Researcher: How can a small protein grip a surface of helices and loops where nonpolar side chains, which favor burial, lie among charged ones, which favor water? The target is the probable L-asparaginase (ansA) of Deinococcus radiodurans.

Target sequence: MPASLPRLALIHTGGTIASRPSPDGRGLTPQTPPALPGLEGVQVSEHQPFNLPSPHVTPAHMQQLAHLIEQLAGGHDAVVVTHGTDTLEETAFFLHLCLPAGLPVVLTGSMRHAEEVSWDGPGNLLDAAQVALCPQTAGRGPLVVFGGDIFDARTVTKVHTSAVDAFGGYPGPIGRIDRTAAGPQVHYFARPEPRPTFRPVTLERRVEILYAYAGWQGEGYAGALERADGLVIAALGTGNLPPELLPLIAATDKPVVLATRTHAGPILPVYGYAGGGATLVEAGAIPASFLNAHKARLLLLVLLNLGASREDIRRVFTQGVF

Starting minibinder, 80 residues: SKVTIELRVDSPEELRKILWEIIFLAYKYGAEVELYIRNGKITFTIEVNDPEEAERIAEEIKKLAEELGLKVEVEVREKE

Modelled complex:
């Protein structure tokens, strides 16, 4: 017999879901977040640690959000975060790394604003709240809910600039929510798995991303390496680079992580030509597993701030301990 | 019913020697692990559902510490 109503913390951070056209016609500006559509039998508290378009969100903001969620955990059964869509997947992954899996945390946003026909804010917000309160959600860590799909924070990404169903990723959603006459139904296609929680005190380390392209000879590499404690390279295909990168990677003790500029799939270090992925890994590069470049950057940032050695970083990435 | 293994390490240098081995060991058993830094002390908390697995993990941690020449405090507690 339940002793009290479920308690949901609703945390607003900004984005299109909290924006409207400006009176001067210059585009969307921040406004008061939308009200949660009627959710009977739930006590809702509302919080707004910041109100930013997602391109303005930084890892420091993500850590601030993680601390707020931890403060709220003792008094709440679940958390919903509204967030702009451009960096939502990065905040979700940061929270995945830095929060324990027990408290449900669901992130969502919208592709349309409140003045557009068929705007998606209320549906996404209600879906997120109902997923967050679903008993099966416990133990899964932070999730992204968008368009009725439920996504794992490690794999979700924005795959379209403007479509209402803009979120995807490989291999795809891990569940769905559908509304029926008997109420919402939440279905998961996979079981939760244990993972470590990383708790860096500061985020002072620096990680930069370089993007490989046809004819790249390593322009910008030396400057980036000098400024940064580690690099991520969005490499070609399964993790290949032009031959000029091989001696550059071999010459540094700083971690250099290979992600791919390809939309999906793991780093597979199988090519033996100069700059092929096998040669780069032999020279010390670290395969990013399935993580795209900006998620690999966040993981590397967290690990560097915990004082991980290059070999510890390699083990985390290659054994998938995240 | 969860069982918590609490491990304390005296210094950051000792932490670096054993940190990732503890994380990988906990992962081997499907256990959740958290690292805390409190009052200058470094503590791991490992949560498992099975008390017998908790004892095995605690014994493996003690063995790892011995092999690395480290003194660690290991405590196994039952959680409600």
């Amino acid at each position: 017999m339940p002793a009290s109503l479920p308690r949901l913390a609703l945390i607003h951070t900004g984005g299109t879901i909290a924006s409207r056209p400006s009176p001067d016609g210059r585009g969307l500006t921040p406004q008061t977040p939308p009200a949660l559509p009627g959710l009977e039998g739930v006590q809702v508290s509302e919080h707004q640690p910041f109100n930013l378009p997602s391109p303005h969100v930084t890892p420091a903001h993500m850590q601030q959000l993680a601390h707020l969620i931890e403060q709220l955990a003792g008094g709440h059964d679940a958390v919903v975060v509204t967030h702009g869509t451009d960096t939502l997947e990065e905040t979700a992954f940061f929270l995945h790394l830095c929060l324990p899996a027990g408290l449900p945390v669901v992130l969502t946003g919208s592709m349309r604003h409140a003045e557009e026909v068929s705007w998606d804010g209320p549906g996404n917000l209600l879906d997120a709240a109902q997923v967050a309160l679903c008993p099966q959600t416990a133990g899964r860590g932070p999730l992204v809910v968008f368009g009725g799909d439920i996504f794992d924070a490690r794999t979700v990404t924005k795959v379209h600039t403007s479509a209402v169903d803009a979120f995807g990723g490989y291999p795809g959603p891990i569940g769905r929510i559908d509304r029926t006459a008997a109420g919402p139904q939440v279905h998961y296609f996979a079981r939760p798995e244990p993972r470590p929680t990383f708790r860096p005190v500061t985020l002072e380390r620096r990680v930069e991303i370089l993007y490989a392209y046809a004819g790249w000879q390593g322009e910008g590499y030396a400057g980036a390496l000098e400024r940064a404690d580690g690099l991520v390279i969005a490499a070609l295909g399964t993790g290949n680079l032009p031959p000029e990168l091989l001696p550059l990677i071999a010459a540094t003790d700083k971690p250099v992580v290979l992600a791919t500029r390809t939309h999906a799939g793991p780093i597979l270090p199988v090519y033996g030509y100069a700059g092929g992925g096998a040669t780069l890994v032999e020279a010390g590069a670290i395969p990013a597993s399935f993580l795209n470049a900006h998620k690999a950057r966040l993981l590397l940032l967290v690990l560097l701030n915990l004082g991980a050695s290059r070999e510890d970083i390699r083990r985390v990435f290659t054994q998938g301990v995240f | 019913s969860k069982v918590t293994i609490e491990l304390r390490v005296d210094s950051p240098e000792e932490l670096r020697k054993i940190l990732w081995e503890i994380i990988f060991l906990a992962y081997k058993y499907g256990a959740e692990v958290e690292l805390y830094i409190r009052n200058g002390k470094i503590t791991f908390t490992i949560e498992v559902n099975d008390p017998e697995e908790a004892e095995r993990i605690a014994e493996e941690i003690k063995k790892l510490a011995e092999e690395l020449g480290l003194k660690v405090e290991v405590e196994v507690r039952e959680k409600e």

Modeller: Every structure and outcome here is computed, and none comes from a measurement. The starting design has no reliable placement on the target.

Researcher: What does W20K+E21Q+E32M+V33M do, across the binder's helix 1 and strand 2?

Modeller: The old residues have no assignable contacts. The variant is predicted to bind just as poorly, and its placement remains uncertain, so the starting design stays.

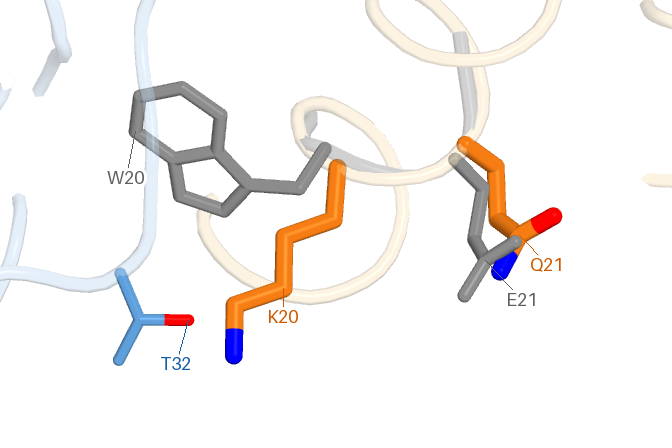
W20K and E21Q near target T32, with the old binder overlaid on the new pose, old side chains gray, new ones orange and target residues blue. Only one of the repeated predictions is pictured each time, with dashes for its possible hydrogen bonds; the text counts only contacts that most of the models share.

Researcher: And W20N+F24Q+G30M, in helix 1 and a loop?

Modeller: These positions also lack defined partners. The mutations are expected to make no difference and are dropped. There is still no dependable interface to interpret.

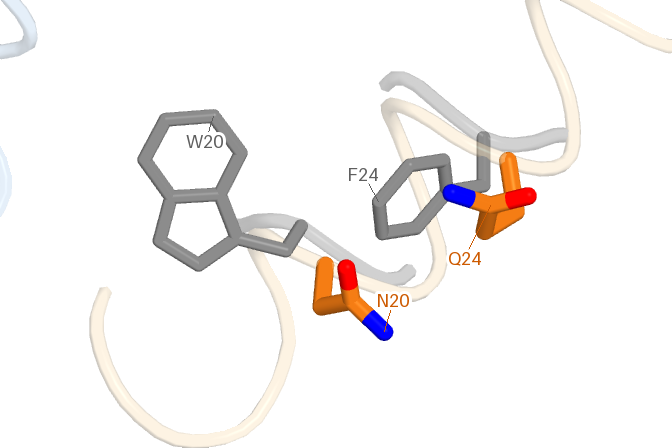
W20N and F24Q, with the old binder overlaid on the new pose and no target residue nearby.

Researcher: What about L7I+I18A+I22V+L35F+I42V?

Modeller: These exchange nonpolar residues, none with established contacts, in helix 1 and strands 1 to 3. The combination is computed to be highly favorable and becomes the best design so far. On strand 2, binder F35 rests against target F198 and L306, while the other four make no lasting target contact. The ring plausibly suits that hydrophobic patch, and the others may adjust the fold, but no single mutation can take the credit.

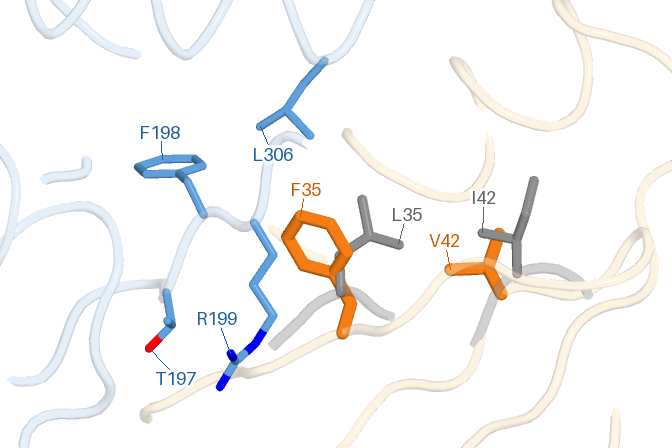
L35F and I42V, with target T197, F198, R199 and L306.

Researcher: On that background, what does W20N do alone?

Modeller: Binder W20, in helix 1, lies against target F198, L303, L306, A308 and D312. The variant is predicted to bind far worse, so tryptophan stays. With asparagine, the binder has no reliable placement, probably because a small polar amide cannot cover the broad, mostly nonpolar surface under the indole ring.

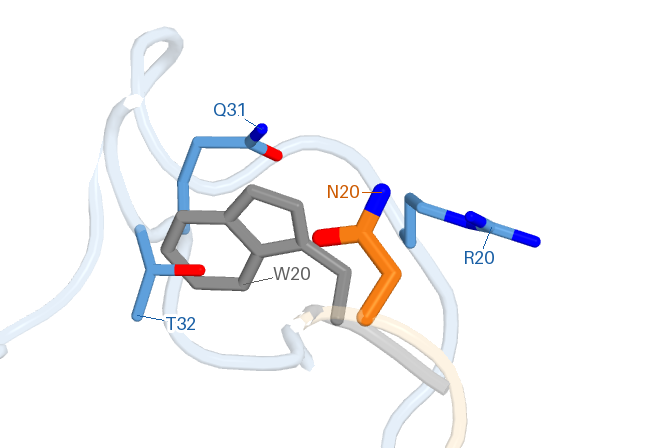
W20N near target R20, Q31 and T32, with the old binder overlaid on the new pose.

Researcher: How does L15A+V22I fare?

Modeller: Neither helix 1 residue consistently touches the target. The pair is expected to hurt and is discarded. The replacements make no steady contact either, but binder R16 loses its salt bridge to target D312, and binder Y27 and E34 lose their packing against target Q319 and P100, respectively. Changed packing within the binder may shift its binding face.

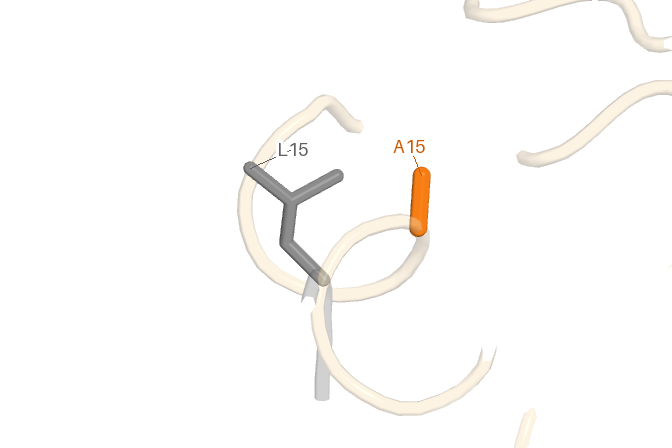
L15A, with no target residue close enough to show.

Researcher: And K17R+V22I?

Modeller: Both positions are in helix 1, without stable target partners. This pair is computed to be strongly unfavorable, leaving the placement uncertain, and is not kept. Direct contacts don't explain it. V22I appears in both of these pairs, suggesting that its extra carbon fits poorly, though neither variant isolates it.

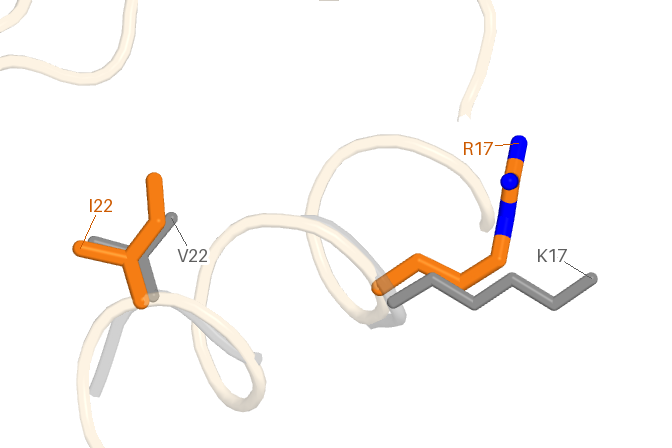
K17R and V22I, with no target residue in range.

Researcher: What happens with A18I+Y27W, also in helix 1?

Modeller: Binder A18 has no regular partner, while Y27 touches target Q319 and V321 and hydrogen-bonds to the Q319 backbone. Predicted binding is better, making this the best design so far. The restored I18 makes no steady contact, and W27 lies against target P196, G320 and V321. Its larger ring may cover these loops well enough to outweigh the lost hydrogen bond, although I18 could contribute through the fold.

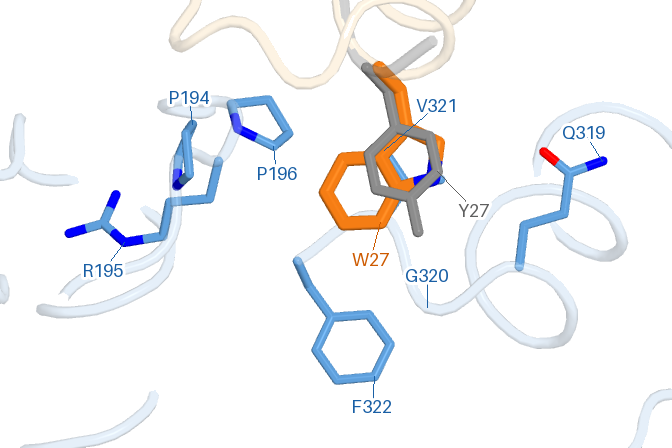
Y27W among target P194, R195, P196, Q319, G320, V321 and F322.

Researcher: What about L15A+T45W?

Modeller: Neither L15 in helix 1 nor T45 in strand 3 engages the target. Expected binding is about the same, and the pair is left out. The new residues also stay off the interface. Binder R16 gains a hydrogen bond to the backbone of target G307, and W27 reaches target R195. However, binder E21 approaches the like-charged target D312, and binder E32 leaves target P194. These shifts may cancel.

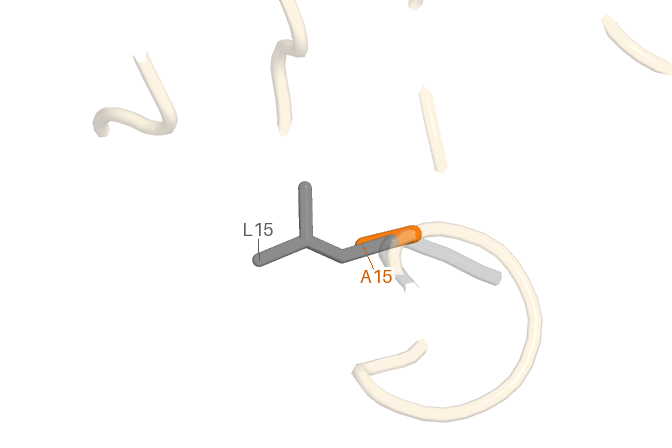
L15A, without any neighboring target residue.

Researcher: And I23W?

Modeller: Binder I23, in helix 1, sits against target P196. The mutation is expected to hurt greatly, so isoleucine remains. No dependable binding arrangement survives, likely because tryptophan is too bulky for the space beside that proline.

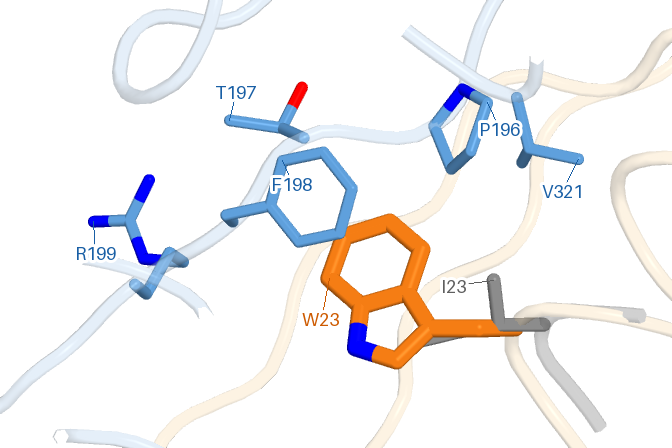
I23W, with target P196, T197, F198, R199 and V321.

Researcher: What does L15A+E47R do?

Modeller: Like L15, E47 on strand 3 has no persistent target contact. The pair is computed to be roughly neutral and is not adopted. Neither replacement finds a partner. Binder W27 gains contact with target R195 and a hydrogen bond to the Q319 backbone, perhaps offset as binder R16 and F35 lose their packing against target G307 and F198, respectively.

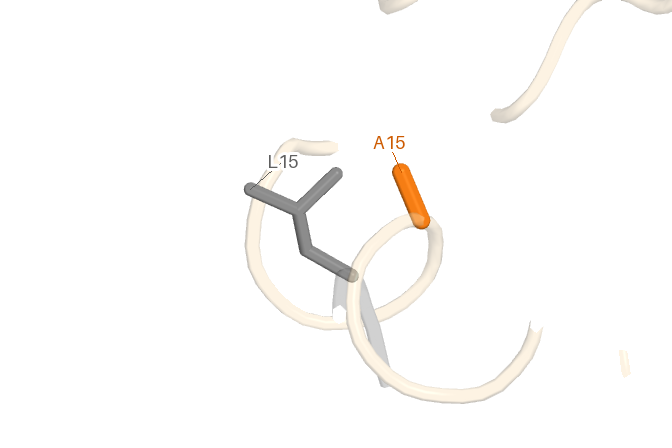
L15A, with no part of the target near enough to draw.

Researcher: How about E34Q, on strand 2?

Modeller: Binder E34 touches target P100 and forms a salt bridge with R199. Predicted binding hardly changes, and glutamate stays. Glutamine keeps the P100 contact and hydrogen-bonds to R199, suggesting that a neutral polar partner suffices. Elsewhere, binder Y36 loses its contacts with R199, and binder R16 trades packing against target G307 for a hydrogen bond to its backbone.

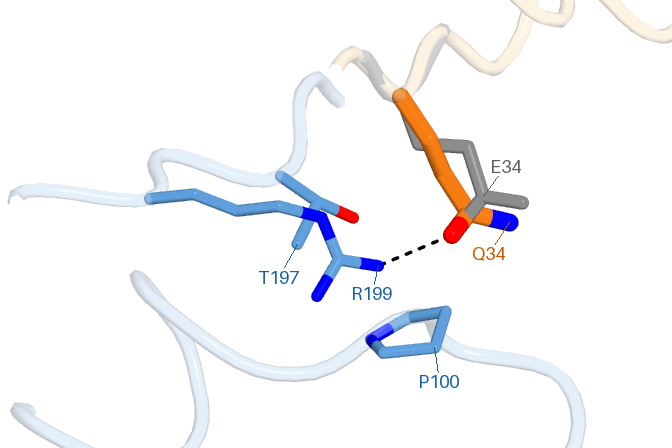
E34Q beside target P100, T197 and R199.

Researcher: And E6T+E47R?

Modeller: These glutamates, on strands 1 and 3, have no steady target partners. The pair is expected to help slightly and is carried into the best design so far. Neither new residue engages the target, so contacts don't explain the gain. A less negative binder or threonine's preference for strands might contribute.

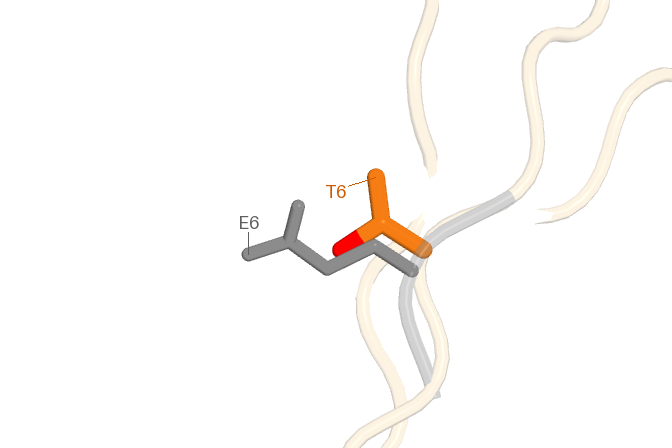
E6T, with no target residue nearby.

Researcher: What about R16H, in helix 1?

Modeller: Binder R16 lies against target G307 and S309 and forms a salt bridge with D312. With histidine, the design is predicted to bind worse, so arginine is retained. H16 touches G307 and hydrogen-bonds to the backbone of target L306, but the S309 contact and salt bridge are gone. Histidine is shorter and mostly uncharged, which probably makes it a poorer partner for the aspartate.

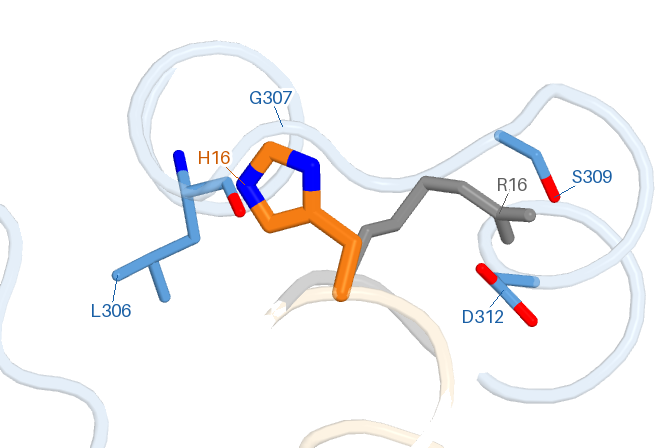
R16H, with target L306, G307, S309 and D312.

Researcher: And F24E, in the same helix?

Modeller: Binder F24 covers target D312, R315, V316 and V321. The mutation is computed to be very unfavorable and is rejected. The binder's placement becomes uncertain, plausibly because glutamate removes nonpolar cover from the valines and brings negative charge close to D312.

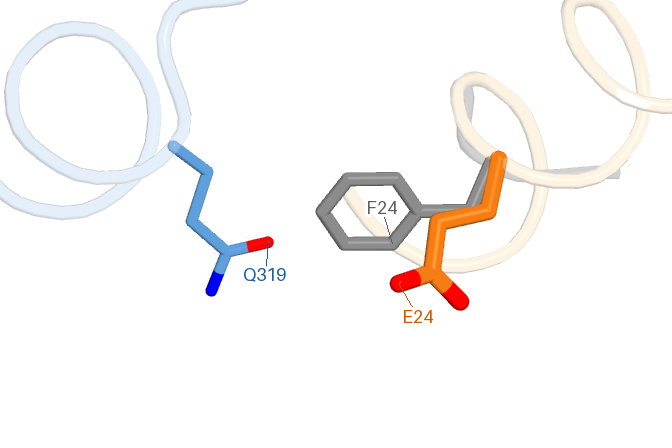
F24E near target Q319, with the old binder overlaid on the new pose.

Researcher: Which design is best overall?

Modeller: The one carrying E6T+L7I+I22V+Y27W+L35F+I42V+E47R. It is predicted to bind far better than the start, with moderate confidence in the interface.

Final sequence: SKVTITIRVDSPEELRKILWEVIFLAWKYGAEVEFYIRNGKVTFTIRVNDPEEAERIAEEIKKLAEELGLKVEVEVREKE

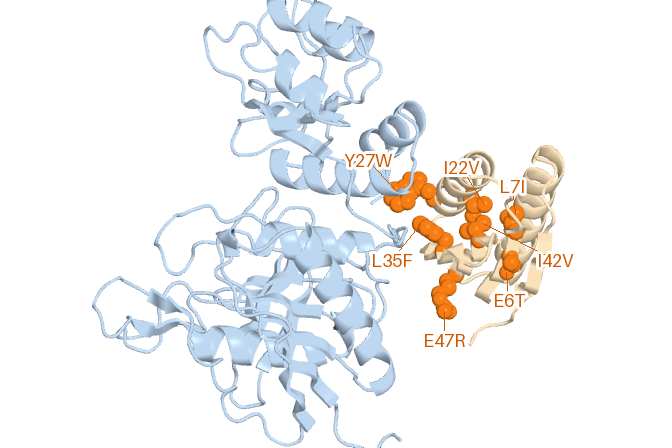
The final complex, with the target pale blue, the binder pale orange and side chains that differ from the start as orange spheres.

Researcher: What does this target want from a binder?

Modeller: The predictions favor a hydrophobic face built from helix 1 and strand 2. The clearest preferences are for large aromatics, binder W20 over target F198, L303 and L306 and binder F24 over target V316 and V321, with the more compact I23 against target P196. Binder W27 and F35 extend that face, though each arrives alongside other mutations.

Around it, the predictions favor complementary polar groups, notably a long, positive side chain at binder position 16 for target D312. Position 34 can offer target R199 either glutamate or glutamine. The final model also pairs binder E21 with target R315, binder Y36 with target R199, and the backbone of binder V33 with that of target T197, although no variant isolates these.

The predictions argue against a small polar residue at binder position 20, negative charge at 24, a bulky ring at 23 and histidine at 16. More tentatively, they favor valine over isoleucine at 22, even though that position has no steady contact with the target.